# Editing a minibinder against a hemerythrin-like protein

The target is a hemerythrin-like domain-containing protein from Planctomycetota.

Target sequence: MNTSDTARRLGVNAAFLKDIKDDNQHLKQLLDRIDPLIKHPTVACNHWSEIIALLDELRDQLAFHFSLEEAYGYFDSALDTDPLRSAEAEQLRAAHPKLFARIRDLADRAGETAPDAETKVAAVVSDYKIFFRSFADHEEAELRLILSTLDDDIGVGD

Starting minibinder sequence: MSEAKKAKIAAILLLAFPDISDKLKEKAERVLENLKENDPETYDKVMSKTKSELSATIKAREEEEED

Predicted structure:
């Protein structure tokens, strides 16, 4: 209940906290379903139809995830706060369309790839892993920015 | 979640993230249609502000695509 969650530190109302928690749970469930199937190309070939469906779902969930973050405005940094944090927040928000285009392109490639096209399946697997690292780094940077903003504004102390 | 916040999410989803599934598009469109019918003044404010905010994002994306 009060185990770590990023939205807790923003001081937002209960509805926002519930929405962020539900979104994070669904996203985690999708990623956890994809990982064992896509981990090795030979396994991926055997489950390719399921991977296509999961990548389509992940594309939609990421669009929703980014839209939720942008609607709640935690990227808007007060205009009178640190200009470096404002610039980083803008850079992070600007990355959302790029990350979405990458997952969309992966999902499209997967849907256009036959399960017995082992070289193409392996390429999608490899690119998914690169995408996931980029997404994870992006999420870590967002958390870092949010935590630094909260420390300044609320005086929580380390 | 307020109807205005749901509509803001729906607007961003439709305007900033093309090529999502038809199912998700239809859900977002229903949220916007509901707000437009029940509170057209708030609908207009949400759409106007969202388009303004996304203009900078769309412009930045288009500049990168031209490189």
């Amino acid at each position: 209940m009060n185990t770590s969650d990023t939205a807790r530190r923003l001081g937002v109302n209960a509805a926002f906290l519930k929405d962020i928690k539900d979104d994070n749970q669904h996203l985690k469930q999708l990623l956890d379903r994809i990982d064992p199937l896509i981990k090795h190309p030979t396994v991926a070939c055997n489950h390719w139809s399921e991977i296509i469906a999961l990548l389509d779902e992940l594309r939609d969930q990421l669009a929703f995830h980014f839209s939720l973050e942008e609607a709640y405005g935690y990227f808007d940094s007060a205009l009178d706060t640190d200009p470096l944090r404002s610039a980083e927040a803008e850079q992070l928000r600007a990355a959302h369309p790029k990350l979405f285009a990458r997952i969309r392109d992966l999902a499209d490639r997967a849907g256009e790839t036959a399960p017995d096209a082992e070289t193409k399946v392996a390429a999608v697997v490899s690119d998914y892993k690169i995408f996931f690292r980029s997404f994870a780094d992006h999420e870590e940077a967002e958390l870092r920015l949010i935590l630094s903003t909260l420390d300044d504004d609320i005086g929580v102390g380390d | 979640m307020s109807e205005a916040k749901k509509a803001k999410i729906a607007a961003i989803l439709l305007l900033a993230f093309p090529d999502i599934s038809d199912k998700l598009k239809e859900k977002a469109e229903r949220v916007l249609e509901n707000l437009k019918e029940n509170d057209p003044e708030t609908y207009d404010k949400v759409m106007s502000k969202t388009k303004s905010e996304l203009s900078a994002t769309i412009k930045a994306r288009e500049e990168e695509e031209e490189d």

Every structure and every change in binding described here is a computed prediction, and none has been measured.

1. The starting design is the current lead, and the first mutant gives it I9A and F17W. I9, on the binder's first helix, rests against the target's F64, S67, L68 and A71, while F17, in the following loop, meets the target's A63, F66, H96 and F100. Which direction does predicted binding move? Sharply downward, with no reliable bound arrangement. Alanine may leave a hydrophobic patch uncovered, or tryptophan may be too large for its site. Neither edit is kept.

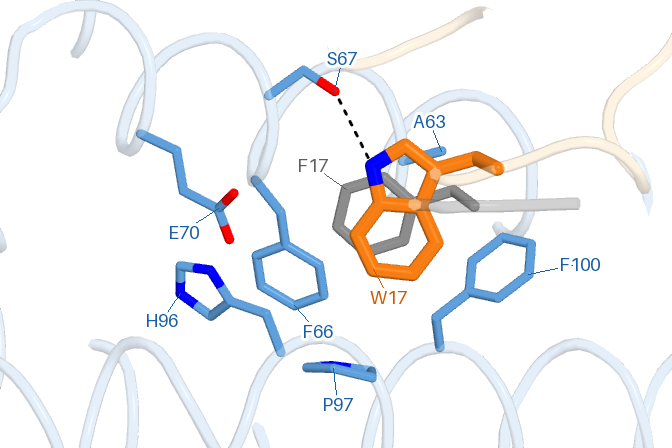
F17W near target A63, F66, H96 and F100, with the old side chain in gray, the new one in orange and the target's residues in blue. The close-ups each come from a single predicted structure, whose polar contacts are dashed; a bond that most other predictions lack is treated as absent in the text.

2. The next mutant carries K5M and T57P. K5, on the first helix, lies against the target's A71 and Y72 and hydrogen-bonds to the A71 backbone. T57, on the third helix, touches target P97. Is this a predicted upgrade or a downgrade? An upgrade, and it becomes the current lead. M5 keeps both neighbors without the hydrogen bond, and P57 only grazes target R93. Methionine's flexible, uncharged chain plausibly suits a methyl group and an aromatic ring better than lysine does, though either edit could be responsible.

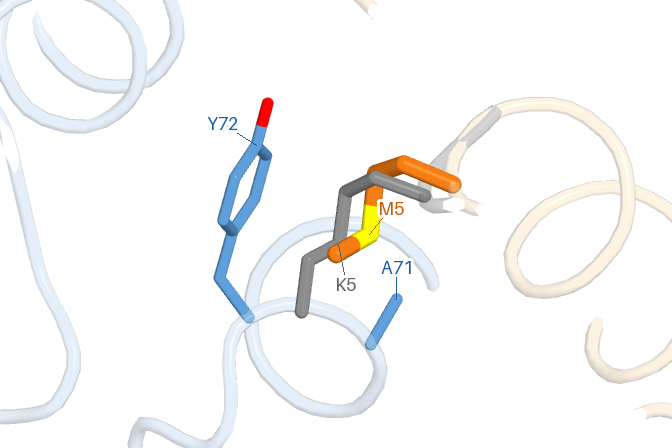
K5M beside target A71 and Y72.

3. F17W now comes with E53I. F17 sits among the target's A63, F66, H96 and F100, and E53, on the third helix, brushes target R93. How is the computed favorability of binding affected? It goes down a long way, so the current lead stays. W17 keeps the old neighbors, adds target P97 and hydrogen-bonds to target S67, while I53 makes a backbone hydrogen bond to R93. The binder also shifts on the target, suggesting that these extra contacts come at the expense of the overall fit.

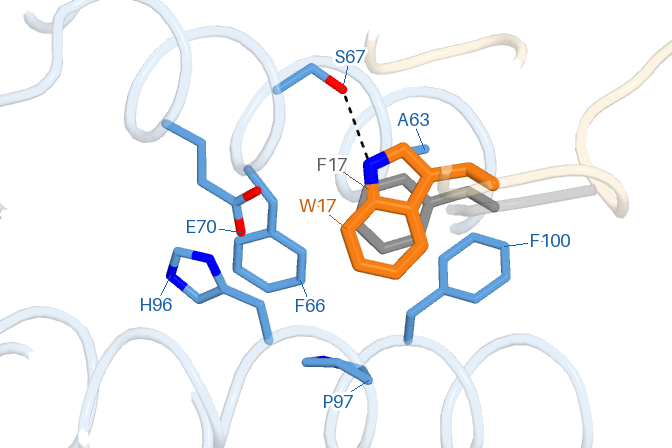
F17W with target A63, F66, S67, H96, P97 and F100.

4. This mutant combines F17M, at the target's aromatic cluster of F66, H96 and F100, with L24R, where the binder's second helix leans on target D60. Which way does modelled binding go? Far downward, and the binder has no dependable placement. Arginine beside aspartate looks attractive on paper, but any benefit may be outweighed by losing the ring of F17 or the compact packing of L24.

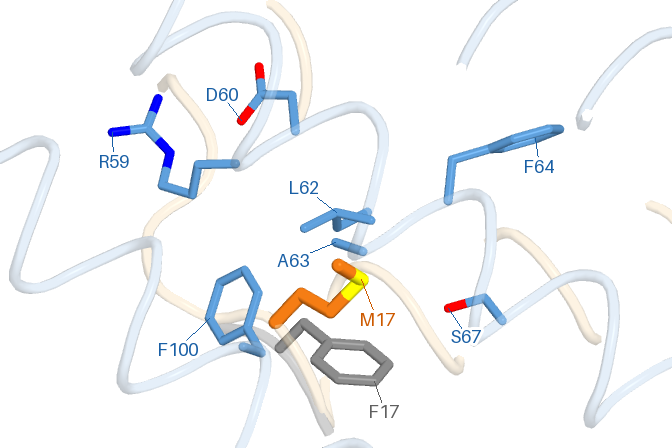
F17M overlaid on the earlier design's pose, near target A63, F64, S67 and F100.

5. M5A and L13I both alter the first helix. M5 covers the target's A71 and Y72, and L13 touches its A63 and S67. Is the variant expected to be an upgrade or a downgrade? A large downgrade, with no convincing complex to inspect. Alanine probably lacks the reach of methionine, and isoleucine branches closer to the backbone than leucine, which could spoil a close fit between helices.

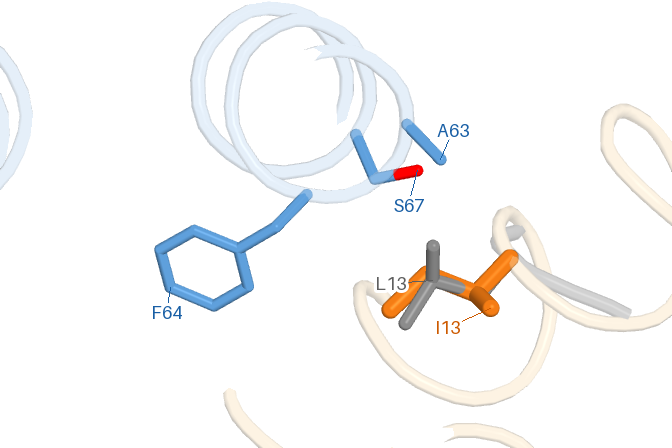
L13I beside target A63, F64 and S67.

6. Next come L24F and P57G. The binder's L24 lies against target D60, and its P57 is only just within reach of target R93. What happens to the predicted favorability of binding? It drops steeply, and the binder's position becomes uncertain. A rigid ring may be awkward beside D60, or glycine may loosen the third helix.

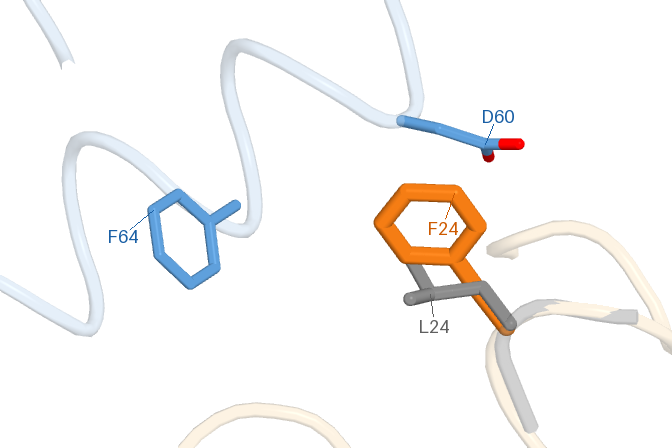
L24F near target D60 and F64.

7. This mutant pairs L13F with D19E. L13 meets the target's A63 and S67. The binder's D19, in the loop, rests on target F100 and forms a salt bridge with target R104. Where does computed binding move? Strongly downward, leaving no trustworthy view of the contacts. Phenylalanine may crowd the target's helix, and although glutamate keeps the negative charge, its extra length could misalign the salt bridge.

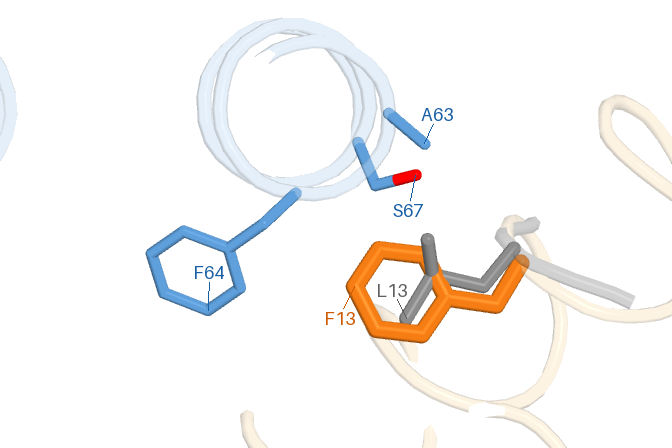
L13F with target A63, F64 and S67.

8. M5I and K8I place isoleucines on successive turns of the first helix. M5 touches the target's A71 and Y72, and K8 also lies on A71. Does the prediction show an upgrade or a downgrade? A substantial downgrade. I8 still meets A71, but I5 holds on to Y72 alone. Long, flexible side chains may drape over this surface better than short, branched ones, and replacing lysine also removes a charge that can face water.

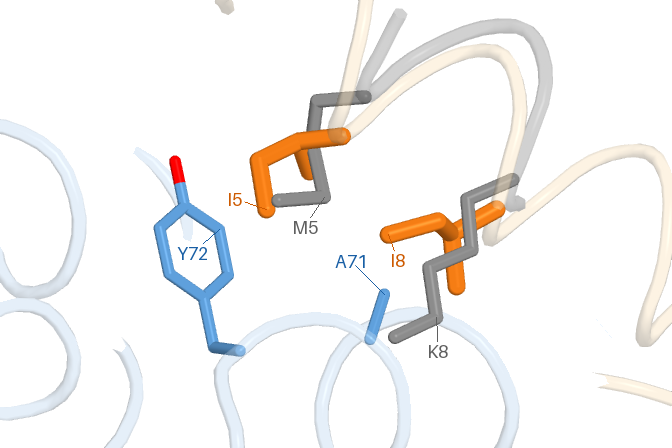
M5I and K8I beside target A71 and Y72.

9. Here L13K joins L24F, replacing the leucine against the target's A63 and S67 and the leucine against its D60. How does the modelled favorability of binding respond? It falls heavily, and no credible docking emerges. Burying a lysine's charge between helices would be costly, though L24F has already appeared in another poor mutant and may share the blame.

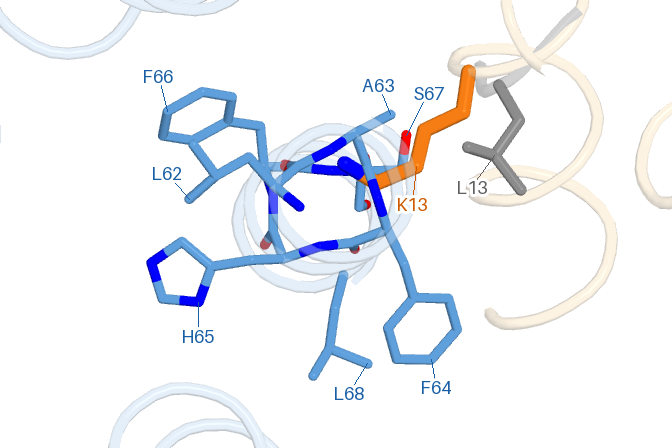
L13K overlaid on the earlier design's pose, along the target stretch from L62 to L68.

10. The edits are now M1F and K8V. M1, at the binder's N-terminus, touches the target's own D19, and K8 lies on target A71. Which direction does predicted binding take? Steeply downward. F1 keeps target D19 and also reaches target L68 and Y72, while V8 stays on A71, so the contacts do not explain the loss. As in mutant 8, a branched hydrophobic residue replaces K8, a hint that the lysine is worth keeping.

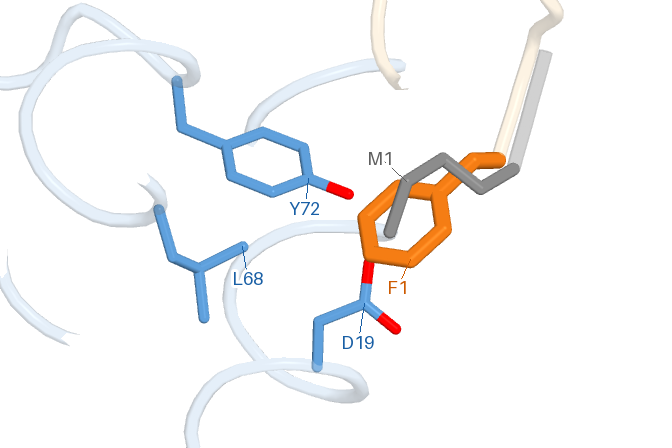
M1F with target D19, L68 and Y72.

11. I9W and P57Y introduce large aromatic residues. I9 nestles against the target's F64 and L68, while P57 skims target R93. For computed binding, is this an upgrade or a downgrade? A severe downgrade, without a well-defined bound position. Tryptophan may need more room than position 9 offers, although the effect of the tyrosine cannot be separated out.

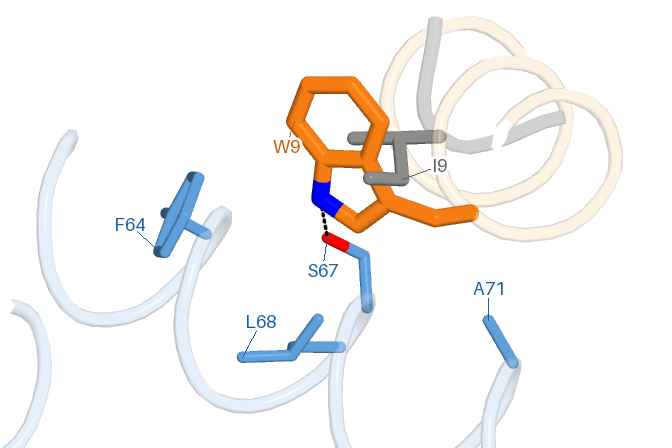
I9W near target F64, S67, L68 and A71.

12. This mutant has K8Y and S21D. K8 contacts target A71, and S21, in the loop before the second helix, hydrogen-bonds to target D60 through both backbone and side chain. How is the expected favorability of binding affected? It goes down greatly, and the binder cannot be placed with confidence. Aspartate trades a hydrogen-bond donor for a negative charge beside the negative D60, so repulsion is a likely cause. The bulk of tyrosine may contribute too.

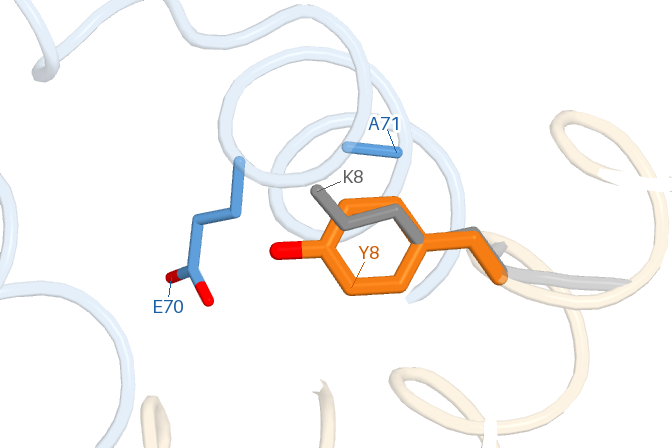
K8Y overlaid on the earlier design's pose, beside target E70 and A71.

13. I9V and V46I each change a side chain by one carbon. I9 touches the target's F64 and L68, whereas V46, on the third helix, has no lasting contact with the target. Which way does predicted binding move? Upward, and this mutant becomes the current lead, with K5M and T57P still in place. V9 keeps F64 and L68 and adds target S67, the binder's M1 now reaches L68, and I46 remains off the interface. Valine may let the first helix settle more snugly, or isoleucine may improve the binder's internal packing.

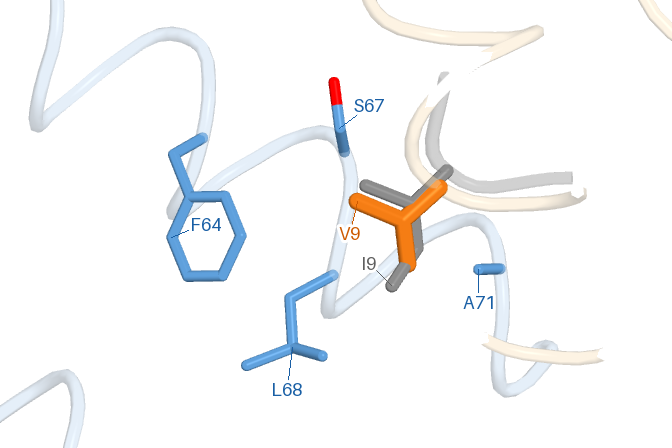
I9V with target F64, S67, L68 and A71.

14. M1Q and L24V change the methionine resting on target L68 and the leucine resting on target D60. Is the modelled result an upgrade or a downgrade? A downgrade, so neither edit is carried forward. V24 still touches D60, but Q1 makes no consistent contact, and the binder's L13 loses target S67. Polar glutamine is probably a poorer partner for L68, and the shorter valine may subtly change how the binder sits.

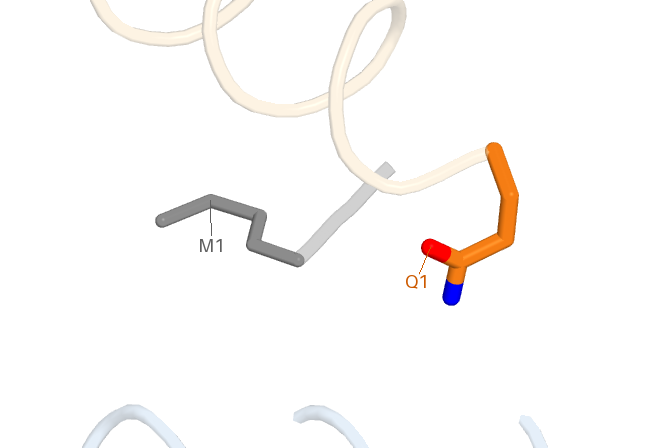
M1Q with the old binder overlaid on the new pose and no target residue near enough to draw.

15. L13I is now paired with A56P. In the current lead, L13 meets the target's A63, F64 and S67, while A56, on the third helix, has no regular target partner. What happens to the computed favorability of binding? It goes down. I13 keeps F64 and S67 and makes a backbone hydrogen bond to S67, but it loses A63, and the binder's D19 comes away from target F100. Leucine's shape seems to cover this spot better, though proline could also be straining the third helix.

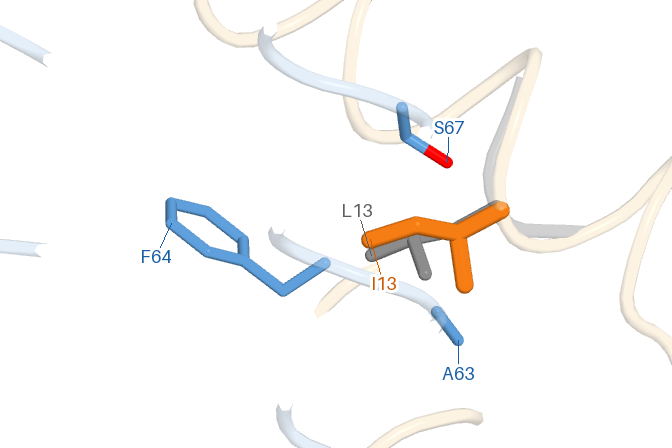
L13I near target A63, F64 and S67.

16. This mutant combines K8R with L13I. K8 lies on target A71, and L13 spans the target's A63, F64 and S67. In which direction is binding expected to move? Downward. R8 preserves the A71 contact. I13 again gains the backbone hydrogen bond to S67 and gives up A63, and the binder's D19 again loses target F100. The same pattern with a different companion edit points toward L13I as the cause, although it is never tested alone.

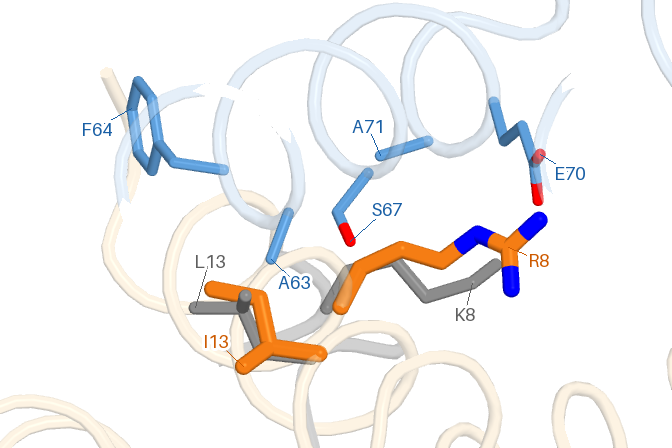
L13I and K8R with target A63, F64, S67, E70 and A71.

17. L13E and D19L effectively swap a leucine and an acid. The binder's L13 sits on the target's A63, F64 and S67, and its D19 touches target F100 while pairing with target R104. Is the swap a predicted upgrade or a downgrade? A major downgrade, with no reliable model of the complex. Both edits plausibly hurt, since one puts a charge on a largely nonpolar patch and the other removes the acid needed for the salt bridge.

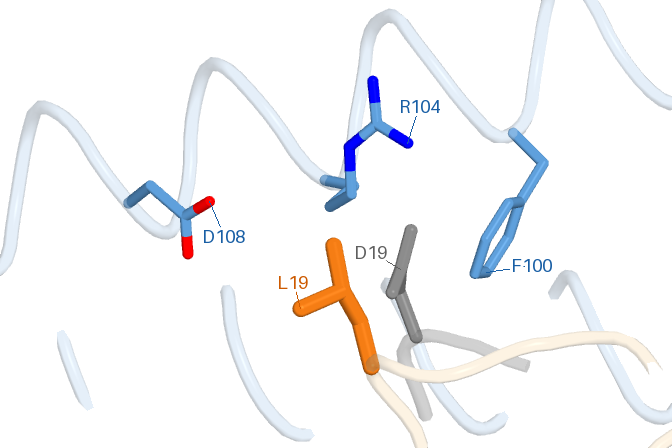
D19L overlaid on the earlier design's pose, near target F100, R104 and D108.

18. L24F comes with P57M. L24 leans on target D60, and P57 makes only glancing contact with target R93. How does the predicted favorability of binding change? It goes down, and the current lead stands. F24 remains on D60 and M57 reaches target E70, but the binder's F17 loses target H96. One of the larger side chains may nudge the loop away from its aromatic partners, costing more than the new contact returns.

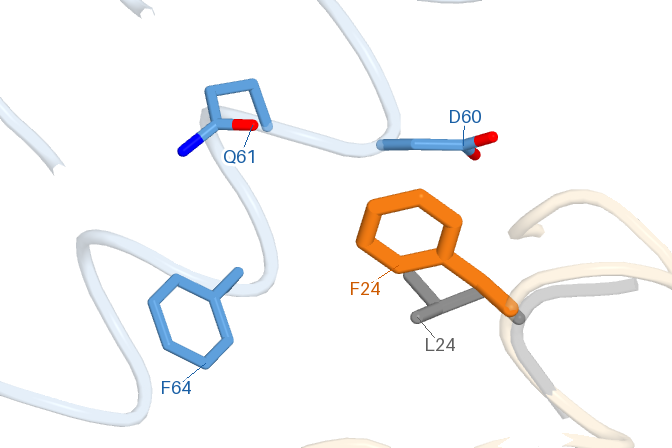
L24F beside target D60, Q61 and F64.

The best design overall is mutant 13, which carries K5M, I9V, V46I and T57P. It is predicted to bind far better than the starting design, and its interface is modelled with confidence. Its edits arrive in pairs, so none can claim the gain alone.

Final sequence: MSEAMKAKVAAILLLAFPDISDKLKEKAERVLENLKENDPETYDKIMSKTKSELSAPIKAREEEEED

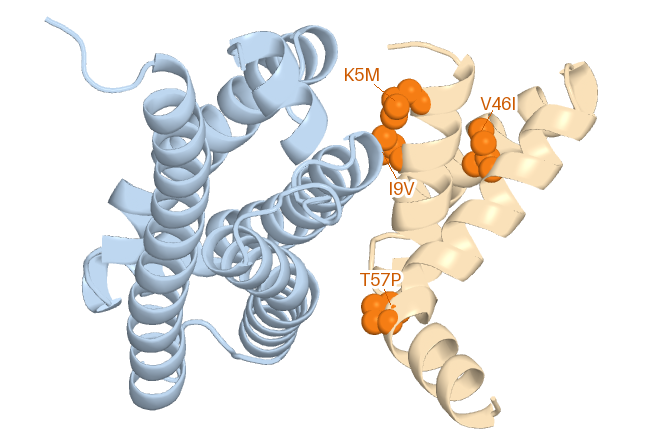
The whole final complex, with the target in pale blue, the binder in pale orange and the side chains that differ from the start as orange spheres.

Against this target, the predictions favor a first helix that lays moderately sized hydrophobic side chains along the target stretch from A63 to Y72. That means flexible methionines at binder position 1, for L68, and position 5, for A71 and Y72, with lysine retained at 8. It also means a compact valine at 9 for F64, S67 and L68, and leucine at 13 for A63, F64 and S67. The binder's I12, never edited, covers S67, E70 and A71.

Beyond that helix, they favor phenylalanine at 17 for the target's F66, H96 and F100, with the unedited I20 also on F100. Aspartate at 19 pairs with target R104, and target D60 is met by a hydrogen-bonding serine at 21 and a leucine at 24. The third helix carries I46 and P57 but contributes little direct contact.

With the caution that every mutant changes two residues, the predictions argue against alanine or tryptophan at 9, a charge or a different shape at 13, an acid facing target D60, and replacing the binder's K8, F17, D19 or L24. Every mutant that introduces a larger aromatic side chain is predicted to bind less well, even when it gains contacts, so this surface appears to reward a close fit more than added bulk.